# Fitting a minibinder to an RNA pseudouridine synthase

The surface this binder covers, on an RNA pseudouridine synthase from Saprospiraceae, is made mostly of loops. Lysines and arginines lie among exposed hydrophobic side chains, offering both charge pairing and nonpolar contact.

Target sequence: MKPIFDILYEDNHLLVVIKPTNILSQSDITGEDSMVELVNDYLRIKYNKPGKAYVGLLHRLDRPVSGIMVFAKNSKSFERMQKQIKYRTVDKYYLAISAKKAEKLEQEITHFLVKDSKLNMVKVSSEPVEGSKDCILRYKLIGEKNGKFLYLIKLITGRPHQIRAQMAFIGCPLMGDIKYGRYLPKESHNLALFSFKMAIDHPVIKERMIWEAYPESKGYWKGMEVFFPIK

Starting binder, 86 residues: EEEYSEDQKLRKQFYYALLEFLSDLQDDAASPEARKRVVEYLKRMVYDDPTPFTEETFLEKLKEFKEYAKENGIDLFFDVEDYKFQ

Backbone model:
């Protein structure tokens, strides 16, 4: 049975997939099946397991975000990968589209995020405030066409909603981001944020593994693929 | 392989956007039963109402969603008036 997610790589230790838009990374209060449940079903059926398969959730993508996710398939590999995430030796890159051109075409931006337990949004400030955590990304404008501005983003820290909140804060809210962009979309297109490249050290072999994938040429992405950094 | 109308596609996008407000709540913010009721209400409000989505009707639905969630013990701390659409 074919899963609803594409698989980029699989071995005994890792499963690397493309998360579809609007699928949760992990179950929440809505009770919807998430990537964790979907990956569990995939591994259980593929390997004929009598019970649940091991699914190590290493990182999350927001519900509307699509792109590359990596799962650990056993507890030993999970621990080793958690150390890489903790010590920031994982490289994560995104493609994003805004209707606004940033003042600087390439920049590393540092802000401070506060997640209020009662707010359903994160707040950004330019200065540290009580309870805030630093958030750092690098962006580069790599293409513009028909009022759309394509950014290549290297994520340095991985705070919840970080890219969406930081880009909105600098005046470049992402297209299709109702929560942080407050846009009524003229077209019914999904959020223009895609996890397109990820690099890790394999937890057993210790080689650097790199995966790339690109969003489908539809919605806000249509016509922008000429600027994708395909290698 | 049925193509959805632009209105149907927009409703789907709004449904998931409104779900994201629920998804950001901490696990102890509401009972599972309250969460289920609010999700079911959201589905009806978005898909069962034939009123086309415009800027005015979106803001009305956002307000209705916030009020219904509050009636079920779920406080959503956003200001409806902060939302303007391009």
């Amino acid at each position: 049975m074919k899963p609803i997610f594409d698989i980029l790589y699989e071995d005994n230790h890792l499963l690397v997939v493309i998360k579809p838009t609007n699928i949760l990374s992990q179950s929440d209060i809505t009770g919807e099946d998430s990537m964790v449940e979907l990956v569990n079903d995939y591994l259980r059926i593929k390997y004929n397991k009598p019970g649940k398969a091991y699914v190590g959730l290493l990182h999350r993508l927001d519900r509307p975000v699509s792109g590359i996710m990596v799962f650990a398939k056993n507890s030993k590999s999970f621990e080793r990968m958690q150390k890489q995430i903790k010590y920031r030796t994982v490289d994560k890159y995104y493609l994003a589209i805004s209707a606004k051109k940033a003042e600087k075409l390439e920049q590393e931006i540092t802000h401070f995020l506060v997640k209020d337990s009662k707010l359903n949004m994160v707040k950004v400030s330019s200065e540290p405030v009580e309870g805030s955590k630093d958030c750092i990304l690098r962006y580069k404008l790599i293409g513009e066409k028909n009022g759309k501005f394509l950014y290549l983003i290297k994520l340095i820290t991985g705070r919840p909603h970080q890219i969406r909140a930081q880009m909105a804060f600098i005046g470049c809210p992402l297209m299709g981001d109702i929560k942080y962009g407050r846009y009524l979309p003229k077209e019914s297109h999904n959020l223009a944020l895609f996890s397109f490249k990820m690099a890790i050290d394999h937890p057993v072999i210790k080689e650097r593994m790199i995966w790339e994938a690109y969003p489908e040429s539809k919605g806000y992405w249509k016509g922008m693929e000429v600027f994708f950094p395909i290698k | 392989e049925e193509e959805y109308s632009e209105d149907q596609k927009l409703r789907k996008q709004f449904y998931y956007a409104l779900l994201e407000f629920l998804s950001d709540l901490q696990d102890d913010a509401a009972s599972p039963e309250a969460r289920k009721r609010v999700v079911e209400y959201l589905k009806r409000m978005v898909y069962d109402d034939p009123t086309p989505f415009t800027e005015e009707t979106f803001l009305e639905k956002l307000k209705e969603f916030k009020e219904y969630a509050k009636e079920n013990g779920i406080d959503l701390f956003f200001d409806v008036e902060d939302y303007k659409f391009q």

The binder's first helix runs past target R63, I178 and K179. Its second helix touches target I29, and its tail lies along target R182 to L184.

All structures and binding outcomes here are computed, not measured. Each mutant is compared with the reference, the best design so far, and its replacements carry forward only if it becomes the new reference.

## The first helix and the tail

What does A to M at position 17, in the first helix, do?

Result: Computed binding goes up, and this mutant becomes the reference. Both residues rest against target I178, but the longer, flexible methionine may cover that hydrophobic side chain more fully.

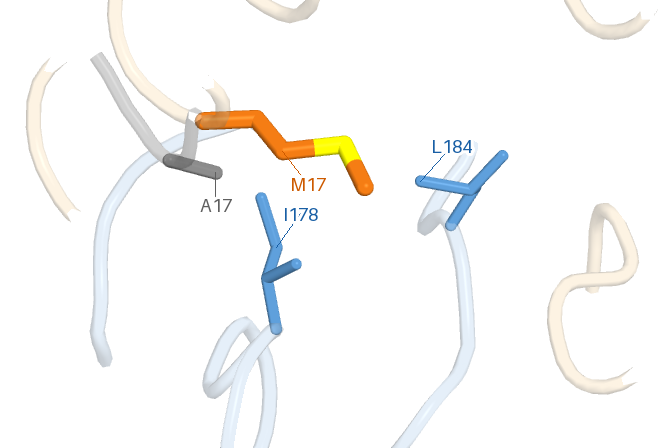
A to M at position 17 beside target I178 and L184, with the old side chain gray, the new one orange and target residues blue. Only one of the repeated predictions is pictured each time, with dashes for its possible hydrogen bonds; a bond that most other predictions lack is treated as absent in the text.

What about K to Y at position 12 with D to P at position 82?

Result: Predicted binding is about the same, so the reference stays. In the first helix, Y12 gains contact with target H189, while in the tail, P82 gives up a salt bridge to target R182. The effects may cancel, or both may be small.

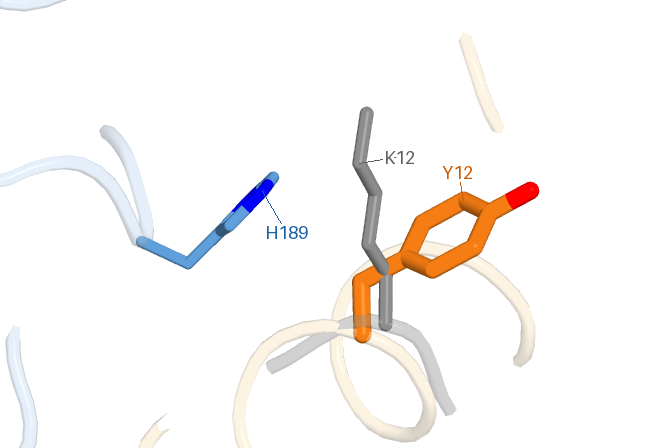
K to Y at position 12, with target H189.

What follows from L to F at position 19, F to L at position 77, D to N at position 82 and Q to Y at position 86?

Result: This is a far poorer predicted binder and is dropped. The old residues contact target R63, K118, R182 and Y183, respectively. The mutant cannot be placed reliably on the target, so its contacts offer no explanation.

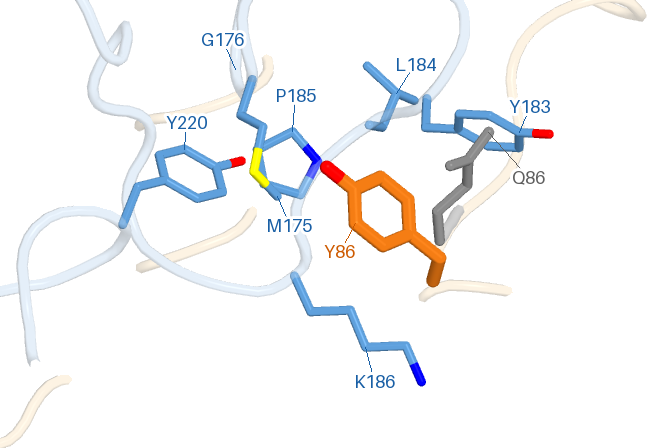
Q to Y at position 86, with target residues including Y183, L184 and K186.

How does Q to I at position 13 fare?

Result: The mutant is expected to be a stronger binder and takes over as the reference. Glutamine touches target H189 from the first helix, while isoleucine also reaches target P185, whose nonpolar ring probably suits a hydrophobic neighbor.

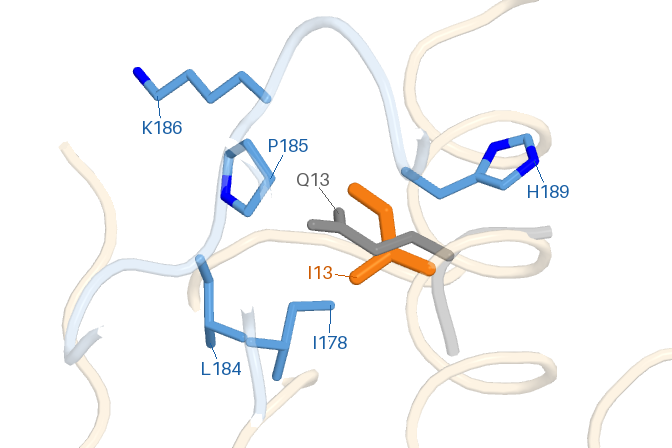
Q to I at position 13, with target residues including P185 and H189.

## Charged side chains and flanking loops

Does R to E at position 35, in the second helix, matter?

Result: Computed binding holds about steady, and the replacement is not kept. Either side chain lies against target I29, suggesting that this contact is indifferent to the sign of the charge.

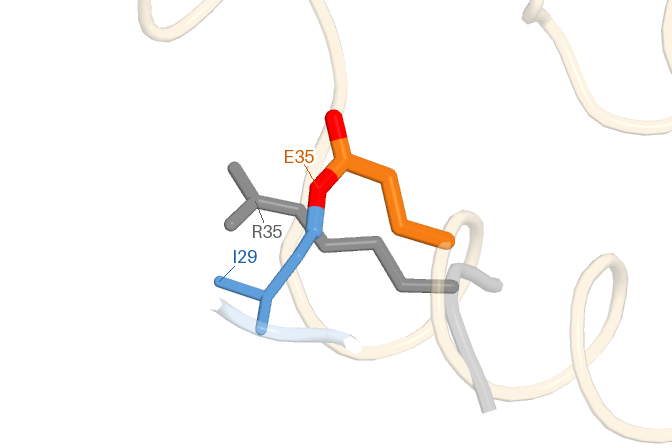
R to E at position 35, with target I29.

What happens with F to Y at position 85?

Result: Predicted binding hardly moves, so F85 stays. The phenylalanine touches target L184 and K186, whereas tyrosine keeps only K186. Binder I13 picks up target L184, which may compensate.

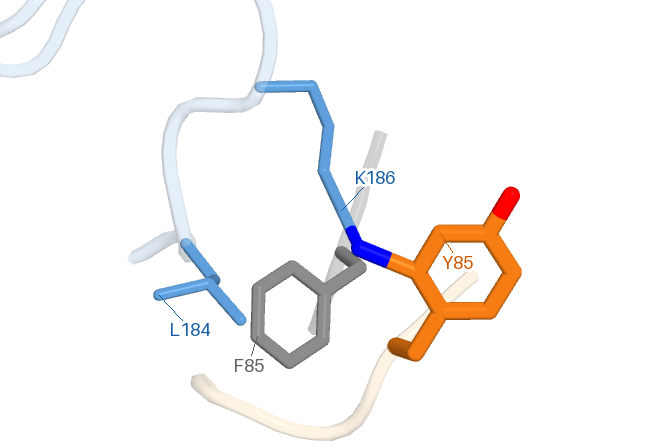
F to Y at position 85, with target L184 and K186.

And F to E at position 21, in the first helix?

Result: This is a better predicted binder and the new reference. Phenylalanine leans on target K179, but glutamate forms a salt bridge with it. Matching the lysine's charge is the likely benefit.

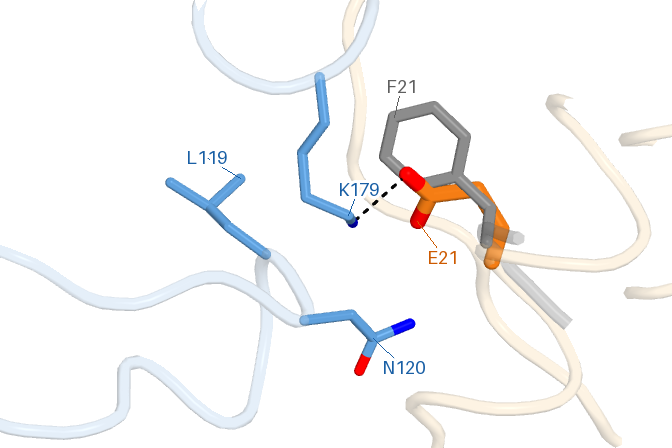
F to E at position 21, with target L119, N120 and K179.

What comes of L to A at position 25 with D to E at position 82?

Result: Computed binding goes up, and both replacements enter the reference. Loop position 25 only grazes target N120 either way, and the longer E82 keeps the salt bridge to target R182. Binder Q86 gains a backbone hydrogen bond with target K186, so the tail may sit better, though neither replacement can be credited alone.

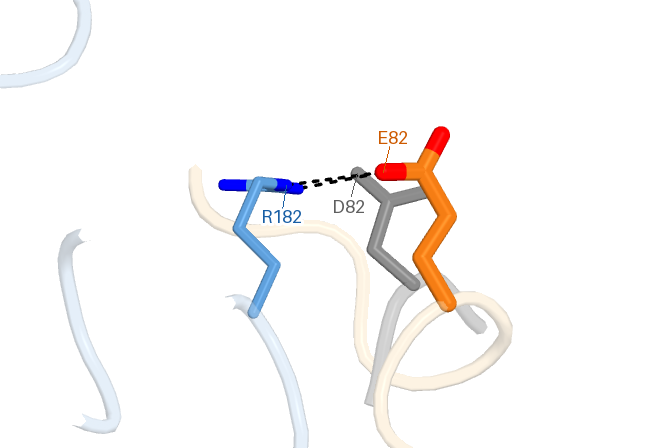
D to E at position 82, with target R182.

How about E to G at position 3, P to E at position 32, R to F at position 35 and F to G at position 77?

Result: Together they give a better predicted binder, which becomes the reference. In the second helix, E32 newly meets target I29, and F35 offers that same residue a nonpolar ring. Loop residue G77 largely surrenders contact with target K118 and L119, while position 3 has no lasting contact before or after. Fuller coverage of target I29 may help, but the contributions cannot be separated.

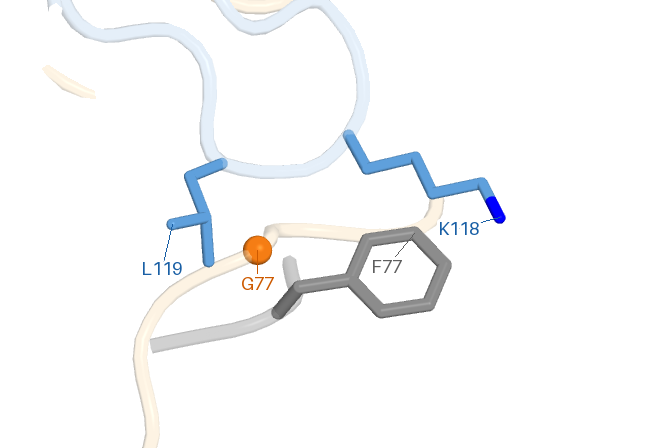
F to G at position 77, with target K118 and L119.

## Around target I178 and L184

What is the effect of S to V at position 23 with Y to K at position 83?

Result: Computed binding goes down sharply, and neither is kept. In the first helix, valine touches target D28 but cannot make serine's hydrogen bonds to target D28 and R63. In the tail, K83 hydrogen bonds to the backbone of target I178 and still meets L184, but the ring spanning target I178, R182 and L184 is gone. Either loss could be responsible.

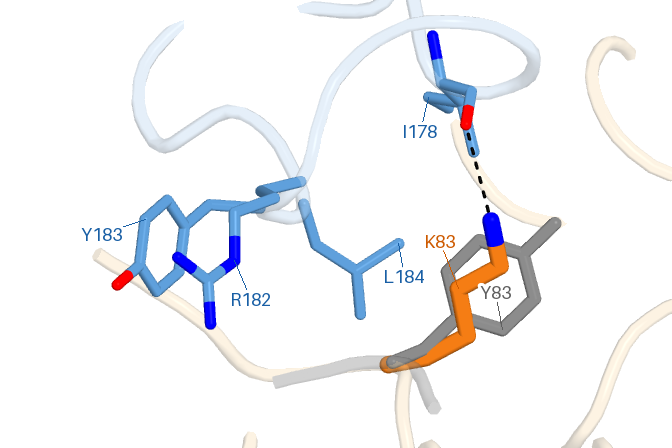
Y to K at position 83, with target I178, R182, Y183 and L184.

What do G to F at position 77 and Y to F at position 83 do?

Result: The mutant is expected to be a weaker binder and is set aside. F77 regains target K118 and L119, and F83 keeps tyrosine's partners, so these contacts do not explain the decline. The missing hydroxyl or the restored bulk might.

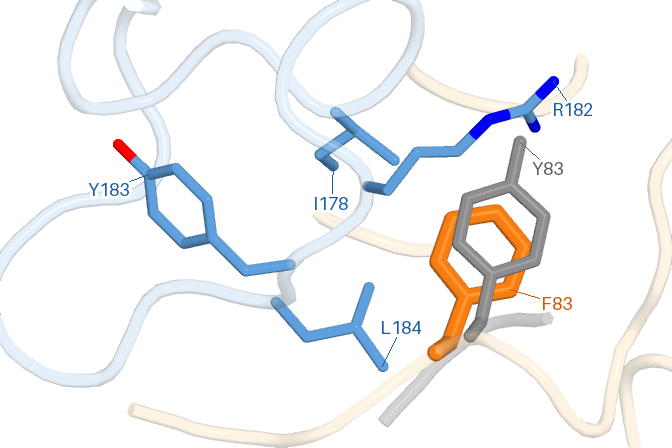
Y to F at position 83, with target I178, R182, Y183 and L184.

## Around the edges of the interface

What about E to K at position 40 with E to Q at position 64?

Result: Predicted binding is essentially unchanged, and the reference stands. These second- and third-helix positions make no persistent target contact in either form, probably explaining why the charge shift is tolerated.

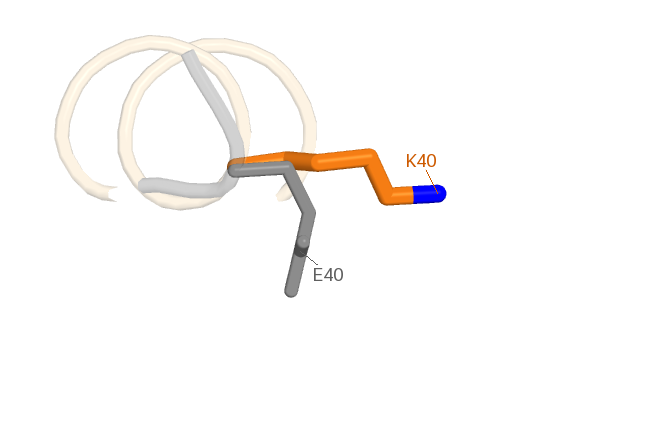
E to K at position 40, with no target residue close enough to draw.

Does R to E at position 37 make a difference?

Result: Computed binding stays level, so R37 remains. Neither side chain engages the target from this second-helix site.

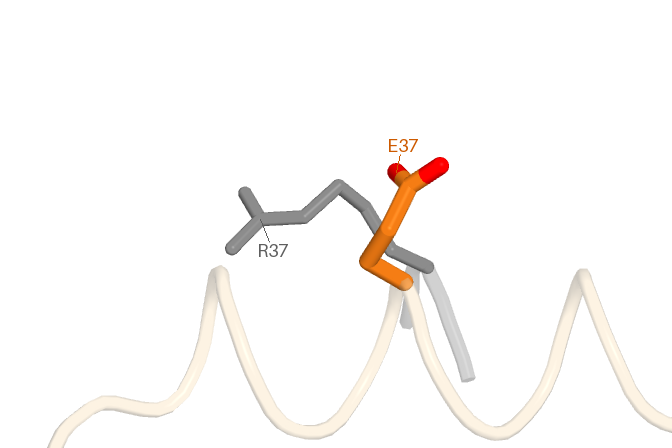
R to E at position 37, with no target residue in range.

How does D to Q at position 79 compare?

Result: It is a comparable predicted binder and is not adopted. This loop position has no regular partner on the target, charged or neutral.

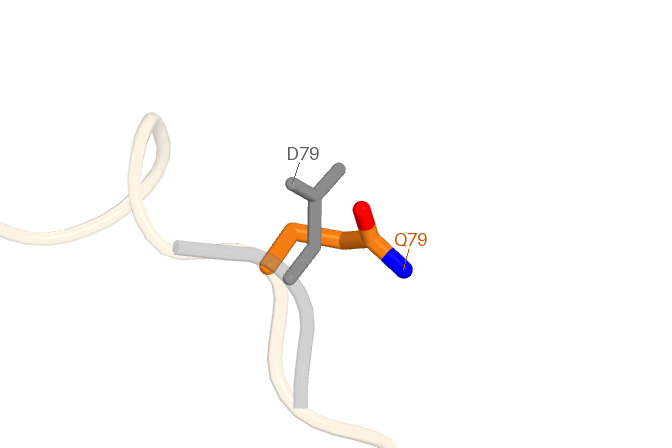
D to Q at position 79, with no target residue nearby.

And A to Q at position 34?

Result: Expected binding is much the same, leaving the reference in place. Like alanine, the longer glutamine finds no stable target contact from the second helix.

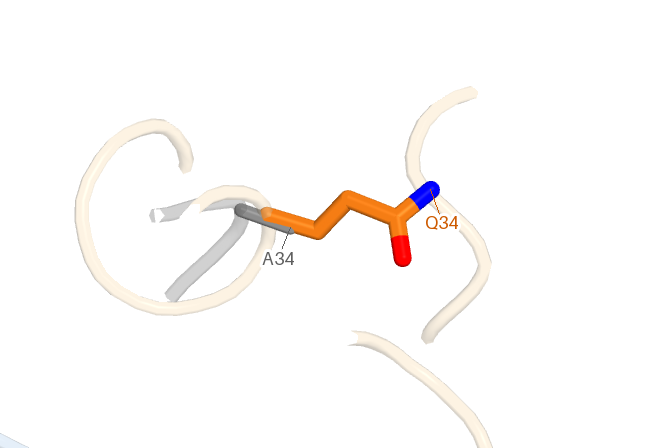
A to Q at position 34, with no target residue in view.

## The loops bearing target P185 and R63

What happens with I to M at position 13, F to D at position 58, Y to D at position 83 and K to R at position 84?

Result: A far weaker binder is expected, and all four are discarded. M13 keeps target S188 but loses P185. Aspartates in the third helix and tail only brush the target where aromatic rings had covered its L184, and R84 lacks the earlier backbone hydrogen bond to that residue. Putting charges beside a hydrophobic patch is a plausible cause.

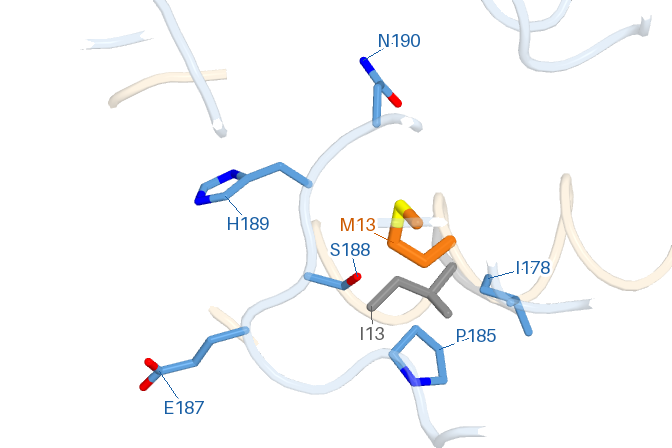
I to M at position 13, with target residues including P185 and S188.

What comes of L to H at position 19 with E to M at position 32?

Result: Computed binding goes down steeply, so the reference is retained. Binder L19 touches target E32 and has a backbone hydrogen bond with target R63. Histidine hydrogen bonds to both and also reaches target T30, while binder M32 keeps contact with target I29. The added contacts do not explain the drop, though partly burying a polar ring may cost more than its bonds return.

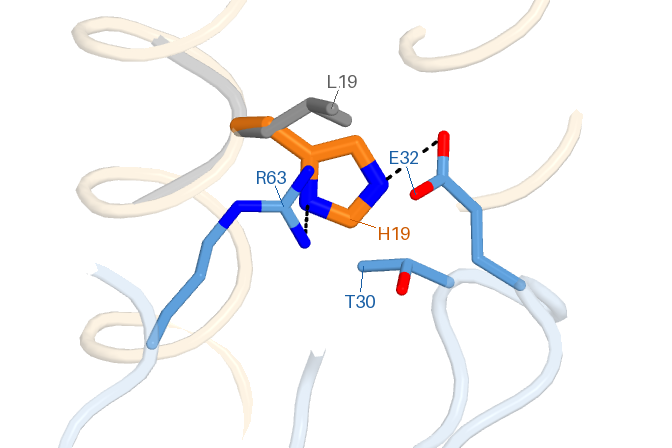
L to H at position 19, with target T30, E32 and R63.

## The whole interface

The best design is a far better predicted binder than the start. It carries G3, I13, M17, E21, A25, E32, F35, G77 and E82.

Final sequence: EEGYSEDQKLRKIFYYMLLEELSDAQDDAASEEAFKRVVEYLKRMVYDDPTPFTEETFLEKLKEFKEYAKENGIDLGFDVEEYKFQ

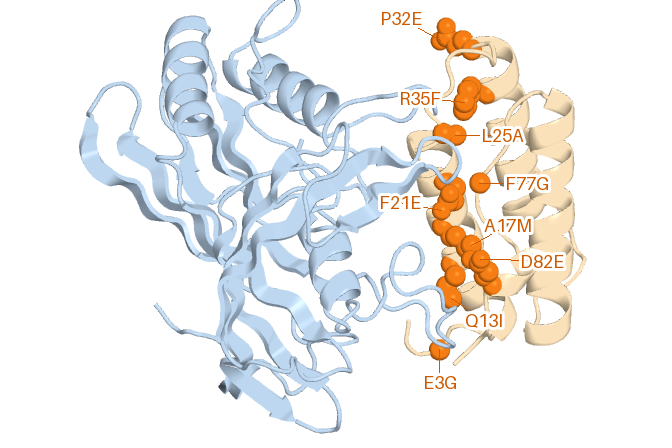
The final complex, with the target pale blue, the binder pale orange and side chains that differ from the start as orange spheres.

The predictions favor hydrophobic side chains at binder positions 13 and 17, against target P185 and I178, and an acid at position 21, opposite target K179. Each preference rests on a single replacement.

The modelled interface also uses binder acids E20, D24 and E82 against target R164, K179 and R182, although the last pairing can be lost in one double mutant without clear cost. Binder F58, Y83 and F85 place aromatic rings around target L184, binder S23 supplies a small hydrogen-bonding group, and binder E32 and F35 cover target I29.

With less certainty, since these replacements come in combinations, the predictions favor keeping binder L19, S23 and Y83 and avoiding charges in place of the rings at positions 58 and 83. Changes confined to positions without target contact bring no predicted gain, and extra contacts alone do not promise one.